The starting design is a nanobody that sits with all three CDR loops against the strands and neighboring loops of its target, the ribonuclease E inhibitor RraB from Terriglobus.

Target sequence: MPTPTNIQSEIIRHRESNNERLKQMVDDQVNMETTRPVFLRFSAHNYDDAVGLSRMLFAKGMRLIQPEPQQDGHHWTVEVATKHNLRELTQEDFTCDLVTLASGVHATYDCWDFLSNDVAEETQEHNKVPEAQ

Starting nanobody: QVQLQESGGGLVQAGGSLRLSCAASERLDSFLIIGWFRQAPGREREFLAQILIWDDGTYYAESVKDRTTISRDNAKNTVYLEMNNLNADDTGIYFCAARRRLSWGGRNEYDYWGQGTQVTVSS

Backbone model:
């Protein structure tokens, strides 16, 4: 199926959003290399498409964080969790894969997020070796 | 509607341990994440530990990671915090908190908070 104009506009939208977020993450000194929980939101026009999308995301190893698609006005949302580092998540090919996957079932890849809590850095906690002392 | 109830606080001797419980009024798997915080007198609330409900991923603040464990029991709808080797700086009010879903496009913060349980560490 050829890439329609709405796919290209969605990729551009995510590129602009990711560029803004990268600036904020640098300013906030967020560790972008650590694998951490990340969350993705998608929207579909009807329930059947949302269920189909949910099954495709699950097959890709993502976890539904709600048992059913949730109705939000005239759309249905699907929210999933996975683990990635933030640098990979903001790359264009990752964005393109999700936009294309969603478009294939008449859905939209809306946005992503992560928790900004002060969690422990991934390796420094577990790299404390009690040497002979 | 969501209620979180901490228990297990009180007076503890220095060098001792605390074991706190956070009982939720609904199934734990209705939440995304549950965490523990504390607030010492005159200080800002401080993150201690969190557990991701869907995969049991645990994360700890650097200051307490070597003596702290967060865990859960789904059958009891309860999340636990264990902390060892207590000292006077551990005195404060301990809170559990939960987040049901993400606030997309905004700052992500915990949605529900318990009332807190006092822990006092004495010599």
């Amino acid at each position: 199926m050829p890439t329609p104009t709405n796919i290209q506009s969605e990729i551009i939208r995510h590129r602009e959003s990711n560029n803004e977020r990268l600036k904020q993450m640098v300013d906030d000194q967020v560790n972008m290399e650590t694998t951490r929980p990340v969350f993705l939101r998608f929207s579909a026009h009807n329930y059947d498409d949302a269920v189909g999308l949910s099954r495709m995301l699950f097959a890709k190893g993502m976890r539904l964080i709600q048992p059913e698609p949730q109705q939000d006005g005239h759309h249905w949302t699907v929210e999933v969790a996975t683990k990635h580092n933030l640098r990979e998540l903001t790359q264009e090919d990752f964005t393109c894969d999700l936009v294309t996957l969603a478009s294939g079932v008449h859905a939209t890849y809306d946005c992503w997020d992560f928790l900004s809590n002060d969690v422990a850095e991934e390796t420094q906690e577990h790299n404390k070796v009690p040497e002979a002392q | 509607q969501v209620q979180l109830q901490e228990s297990g606080g009180g007076l503890v001797q220095a060098g001792g341990s605390l074991r706190l419980s956070c009982a939720a009024s609904e199934r734990l798997d209705s939440f995304l994440i549950i965490g523990w915080f504390r607030q010492a007198p005159g200080r800002e609330r401080e993150f201690l530990a969190q557990i991701l409900i869907w995969d049991d991923g645990t994360y700890y603040a650097e200051s307490v990671k070597d003596r702290t464990t967060i865990s859960r029991d789904n059958a009891k709808n309860t999340v636990y915090l264990e902390m060892n080797n207590l000292n006077a700086d551990d005195t404060g009010i301990y809170f559990c908190a939960a987040r049901r879903r993400l606030s997309w496009g905004g700052r992500n913060e915990y949605d529900y908070w318990g009332q807190g349980t006092q822990v006092t560490v004495s010599s």

Residues are numbered sequentially along each chain, not by an antibody scheme. In CDR1, Leu32 rests on the target's Phe39 and Ile65. In CDR2, Trp54 lies against target Arg63, and Asp55 forms a salt bridge with target Lys83. CDR3 lays Trp104 across the strands and reaches target Asp113 and Asn117.

All structures and outcomes described here come from computation, not from experiment. Each round edits the best design so far, called the incumbent, and is judged against it.

Round 1 combines L32W and G105A, and the pair is computed to be unfavorable. In the incumbent, Leu32 meets target Phe39 and Ile65, while Gly105 of CDR3 grazes target Asp113. The variant cannot be placed reliably on the target. Both edits add bulk, so crowding is plausible at either site.

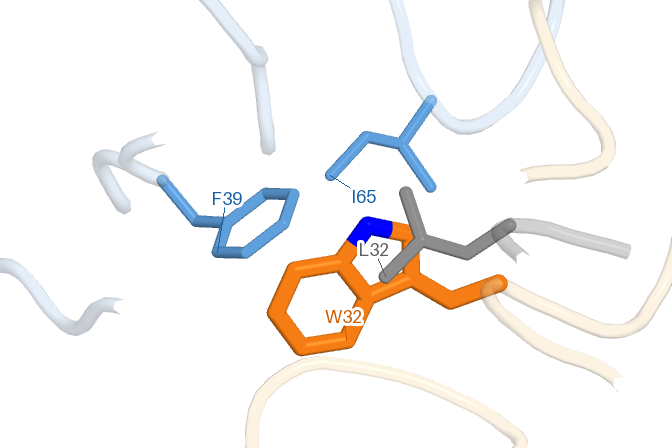
L32W beside target Phe39 and Ile65, with the old side chain in gray, the new one in orange and target residues in blue. These views use one predicted model apiece and draw its polar contacts as dashes; a bond that most other predictions lack is treated as absent in the text.

Round 2 tries L52I with W104Q, which is computed to be unfavorable. The binder's Leu52, in CDR2, touches target Pro37. Its Trp104 covers target Phe39, Leu40, Arg41, Glu79, Cys111, Trp112 and Asp113, and hydrogen-bonds to Glu79. No dependable pose emerges for the variant. Glutamine probably cannot replace the broad indole ring, although the isoleucine may contribute too.

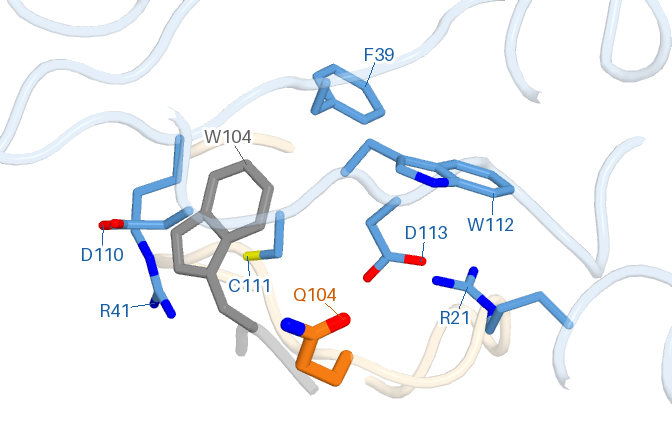
W104Q among target Arg21, Phe39, Arg41 and Asp110 through Asp113.

In round 3, L32G alone is computed to be unfavorable. Glycine removes the side chain that lay on target Phe39 and Ile65, and the binding mode becomes uncertain. The likely cost is lost hydrophobic cover, perhaps along with a looser CDR1.

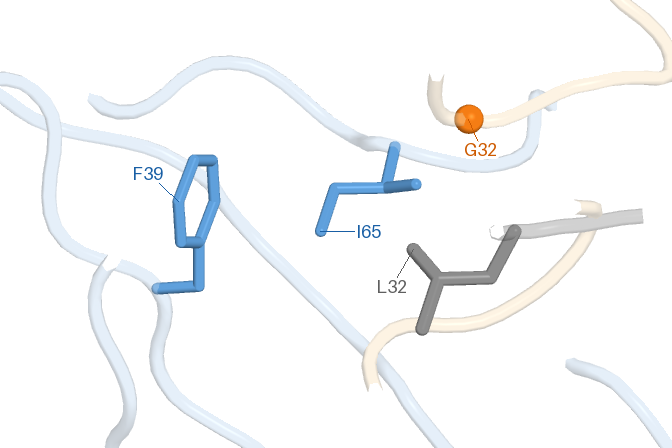
L32G next to target Phe39 and Ile65.

Round 4 makes W54F and W104R, together computed to be unfavorable. The incumbent's Trp54 contacts target Arg63, Ala81 and Thr82, with a backbone hydrogen bond to Arg63. The variant's contacts cannot be read with confidence. An arginine replacing Trp104 could pair with target Glu79, but it would also bring positive charge near target Arg41.

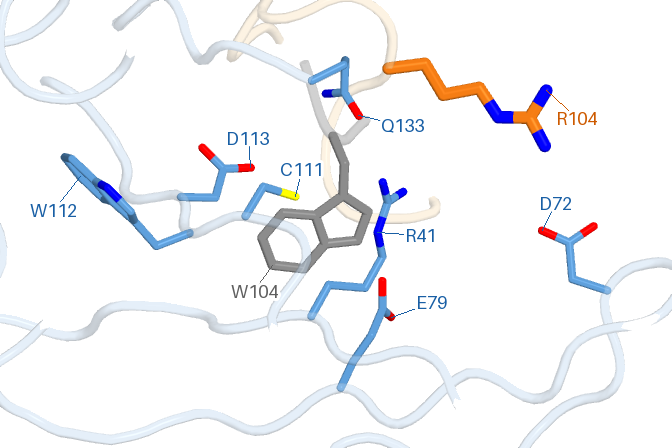
W104R with target residues including Arg41, Glu79, Trp112 and Asp113.

Round 5 brings S103R and N108Y into CDR3, and the result is computed to be unfavorable. Binder Ser103 only brushes target Asp113, whereas binder Asn108 hydrogen-bonds to it. The variant finds no reliable placement. A tyrosine may be too long to preserve that bond, though the two edits cannot be separated.

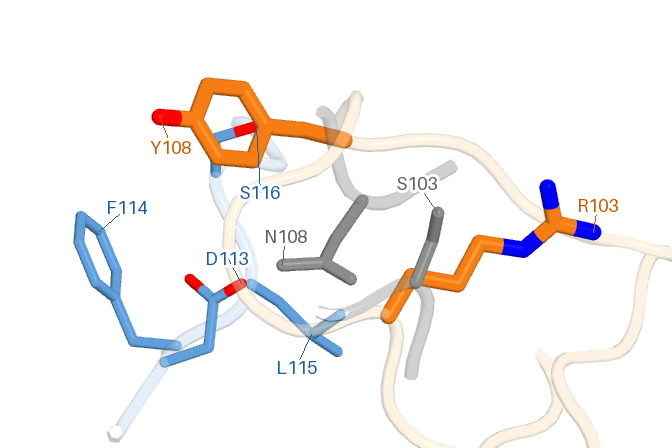
N108Y and S103R laid onto the earlier pose, near target Asp113, Phe114, Leu115 and Ser116.

The edits of round 6, R101A and Y110H, are computed to be unfavorable. In the incumbent's CDR3, Arg101 skims target Gln66 and Gln70, and Tyr110 leans on target Asn117. The new pose is uncertain, and these modest contacts do not explain the loss.

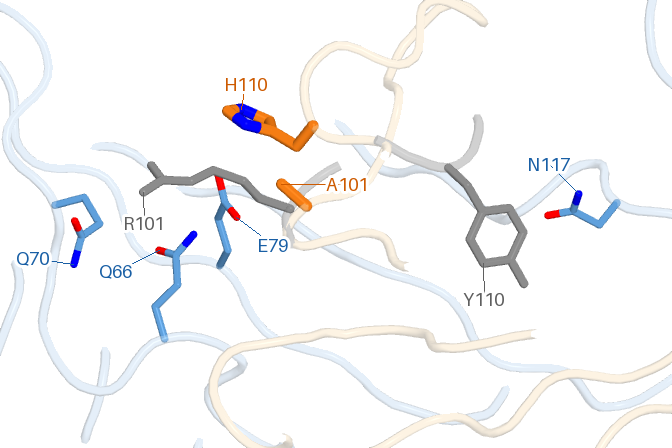
Y110H and R101A laid onto the earlier pose, with target Gln66, Gln70, Glu79 and Asn117.

Round 7 tests L102Y, a single edit computed to be unfavorable. Leu102 of CDR3 sits against target Phe39, and with tyrosine there the nanobody has no well-defined position. An aromatic neighbor does not guarantee ring stacking, and this site may lack room for a long, rigid side chain.

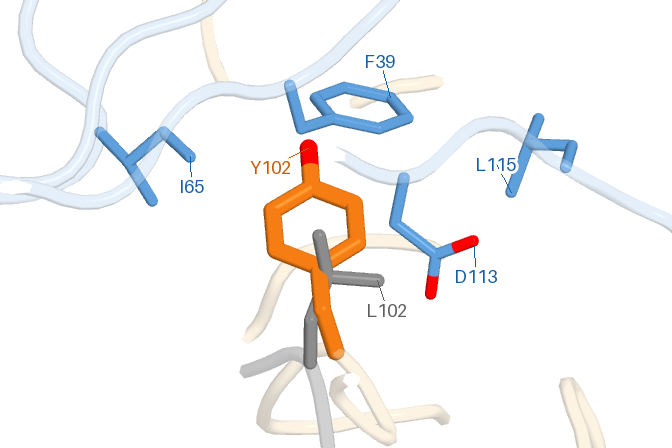
L102Y beside target Phe39, Ile65, Asp113 and Leu115.

In round 8, L52V is computed to be neutral. The shorter valine keeps only a glancing contact with target Pro37, but the pose shifts and binder Trp54 gains target Ile65. The loss and gain may cancel. The starting design remains the incumbent.

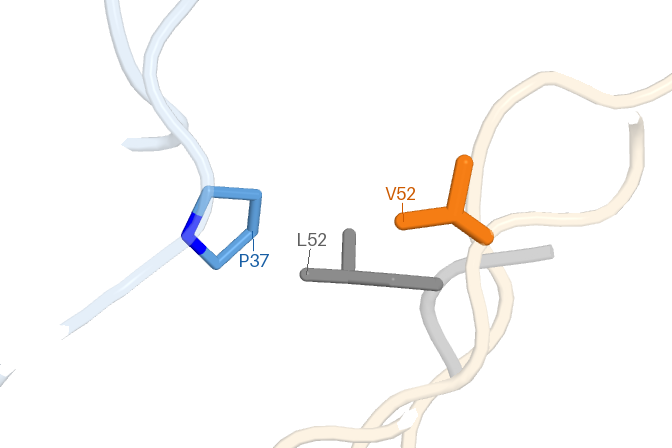
L52V next to target Pro37.

Round 9 introduces R99F, which is computed to be strongly favorable. Arg99 of CDR3 hardly reaches target Leu115, whereas phenylalanine settles against it. The pose adjusts, also bringing binder Trp54 onto target Ile65. A nonpolar ring presumably suits the leucine better than a charged group that is costly to remove from water. R99F is carried forward.

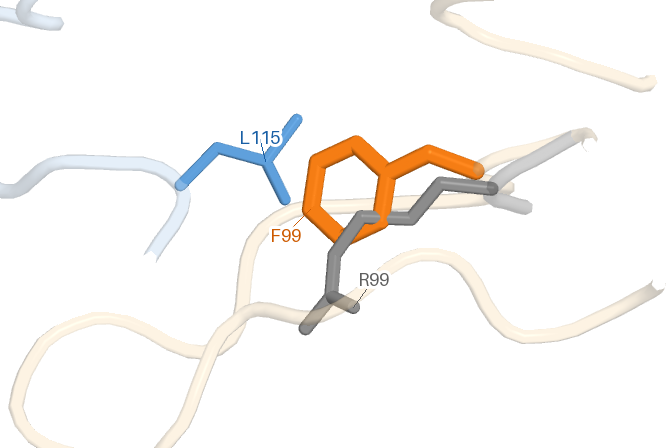
R99F beside target Leu115, with the old binder laid onto the new pose.

Round 10 makes Y110F, and the effect is computed to be neutral. In the new incumbent, Tyr110 touches target Leu115 and Asn117 and has a backbone hydrogen bond with the latter. Phenylalanine retains only Leu115, and a shift separates binder Tyr59 from target Lys83. The ring seems to supply most of what this position offers. The edit is not kept.

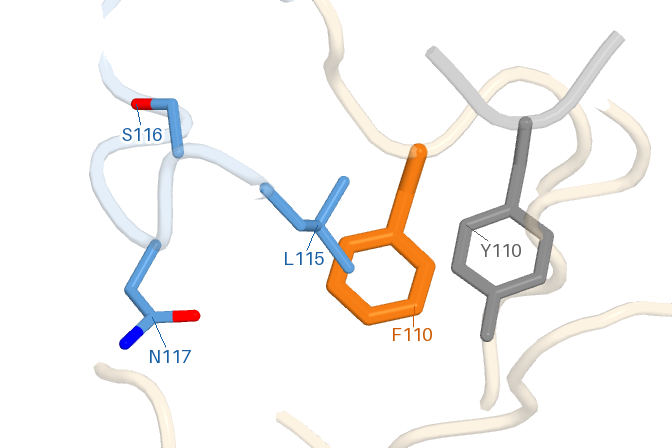
Y110F with target Leu115, Ser116 and Asn117.

Round 11 pairs W104P with E109R and is computed to be unfavorable. Of the tryptophan's wide footprint, proline keeps only target Arg41. Binder Glu109 lies against target Asn117, while its arginine replacement merely brushes target Leu115. Binder Trp54 also loses target Ile65 as the pose moves. The uncovered strand surface is a likely cause, though not an isolated one.

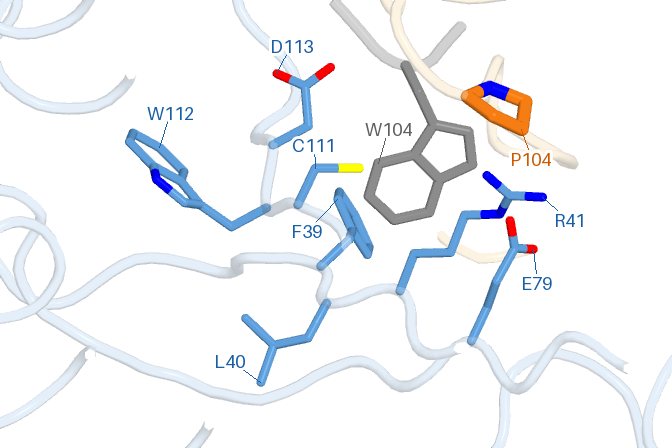
W104P with target Phe39 through Arg41, Glu79 and Cys111 through Asp113.

In round 12, W54M and W104Q are computed to be strongly unfavorable. The incumbent's Trp54 rests on target Leu64 and Ile65, and its Trp104 still spans the strands and bonds to target Glu79. With both rings gone, no trustworthy pose is found. Two flexible side chains probably cover these surfaces poorly, but the share of each is unknown.

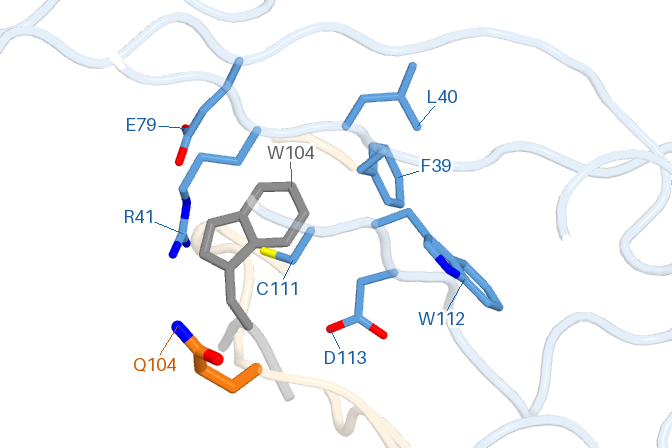
W104Q with target Phe39 through Arg41, Glu79 and Cys111 through Asp113.

Round 13 joins D55E and L102P, a combination computed to be strongly favorable. Binder Asp55, by now against target Arg63, gives way to a longer glutamate that forms a salt bridge with target Lys83. Where binder Leu102 meets only target Phe39, proline adds target Ile65 and Asp113. Its compact ring may fit closely and also stiffen CDR3.

The pose shifts, so that binder Ile33, Leu52 and Phe99 gain target Pro37, Lys83 and Phe39, respectively. Binder Trp54 leaves target Ile65, and binder Tyr59 leaves target Lys83. Both edits enter the incumbent, and this round cannot divide the credit.

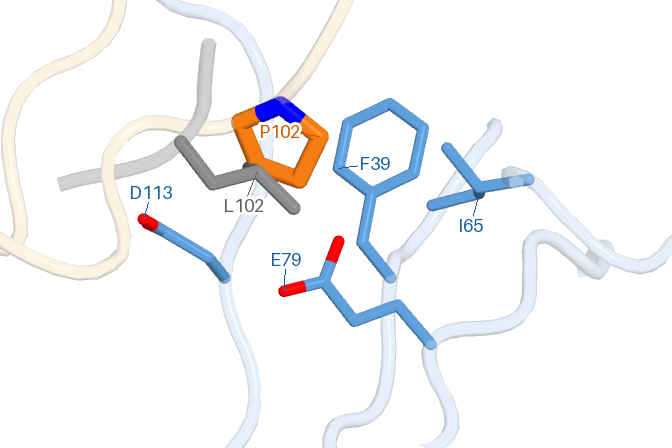
L102P among target Phe39, Ile65, Glu79 and Asp113.

Round 14 applies W54I and the reversion E55D, which together are computed to be favorable. Isoleucine keeps the tryptophan's contact with target Arg63 but not with Ala81. Aspartate gives up the salt bridge to target Lys83 and returns to Arg63. As the nanobody resettles, its Leu52 moves from target Pro37 and Lys83 to Ala81, its Ile33 gains target Phe39, and its Gln50 gains target Pro37. A smaller CDR2 may let these neighbors fit better, outweighing the lost charge pair. Both edits are kept.

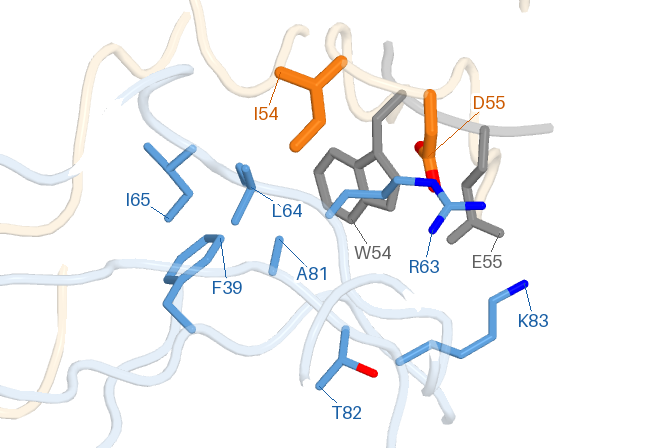
W54I and E55D with target residues including Arg63, Ile65, Ala81 and Lys83.

Round 15 exchanges aromatics through F99W and W104Y, and is computed to be unfavorable. Binder Trp99 touches target Phe39 and Leu115, just as phenylalanine does. Binder Tyr104 keeps the tryptophan's neighbors but loses the hydrogen bond to target Glu79. In the shifted pose, binder Ile33 and Gln50 leave target Pro37, and framework Phe37 leaves target Asn117. Binder Leu52 gains target Phe39, and binder Ser103 gains a backbone hydrogen bond to target Asp113. Either the missing Glu79 bond or the extra bulk at position 99 could be responsible.

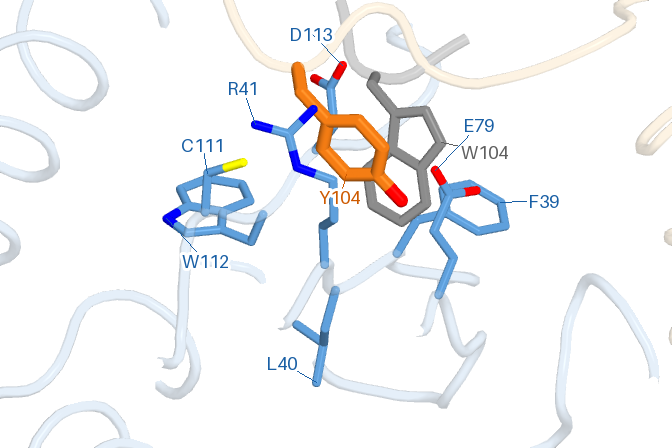
W104Y with target Phe39 through Arg41, Glu79 and Cys111 through Asp113.

The best design overall is the incumbent from round 14, which carries W54I, R99F and L102P. It has a confidently predicted interface, and its edits together are computed to be strongly favorable relative to the start.

Final nanobody: QVQLQESGGGLVQAGGSLRLSCAASERLDSFLIIGWFRQAPGREREFLAQILIIDDGTYYAESVKDRTTISRDNAKNTVYLEMNNLNADDTGIYFCAAFRRPSWGGRNEYDYWGQGTQVTVSS

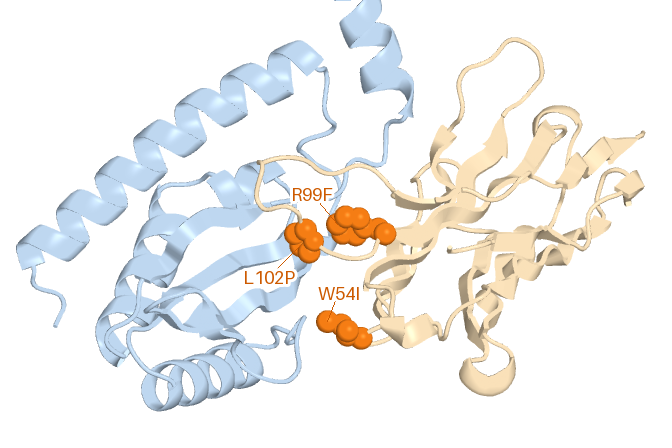
The whole final complex, with the target in pale blue, the binder in pale orange and the side chains changed by W54I, R99F and L102P as orange spheres.

On this target, the predictions favor close nonpolar cover of Phe39, Ile65 and Leu115. The binder supplies it with aliphatic Leu32 and Ile33, a phenylalanine at 99, a compact proline at 102, and either tyrosine or phenylalanine at 110. They also favor keeping Trp104, whose broad ring spans the strands and hydrogen-bonds to target Glu79. Every variant replacing it fares worse, though each carries a second edit.

Polar contacts border this core in the final model. Binder residues Gly105 through Asn108 hydrogen-bond to target Asp113, binder Arg107 pairs with target Asp28, and binder Gln50 and Tyr110 bond to target Asn117. In CDR2, isoleucine at 54 with aspartate at 55 is favored beside target Arg63, and neither a large ring nor a salt bridge to target Lys83 appears necessary.

The predictions argue against removing the side chain at binder position 32, leaving arginine at 99 or placing tyrosine at 102. With less certainty, since the edits come in pairs, they also argue against replacing Trp104 or enlarging the small CDR3 residues that surround target Asp113.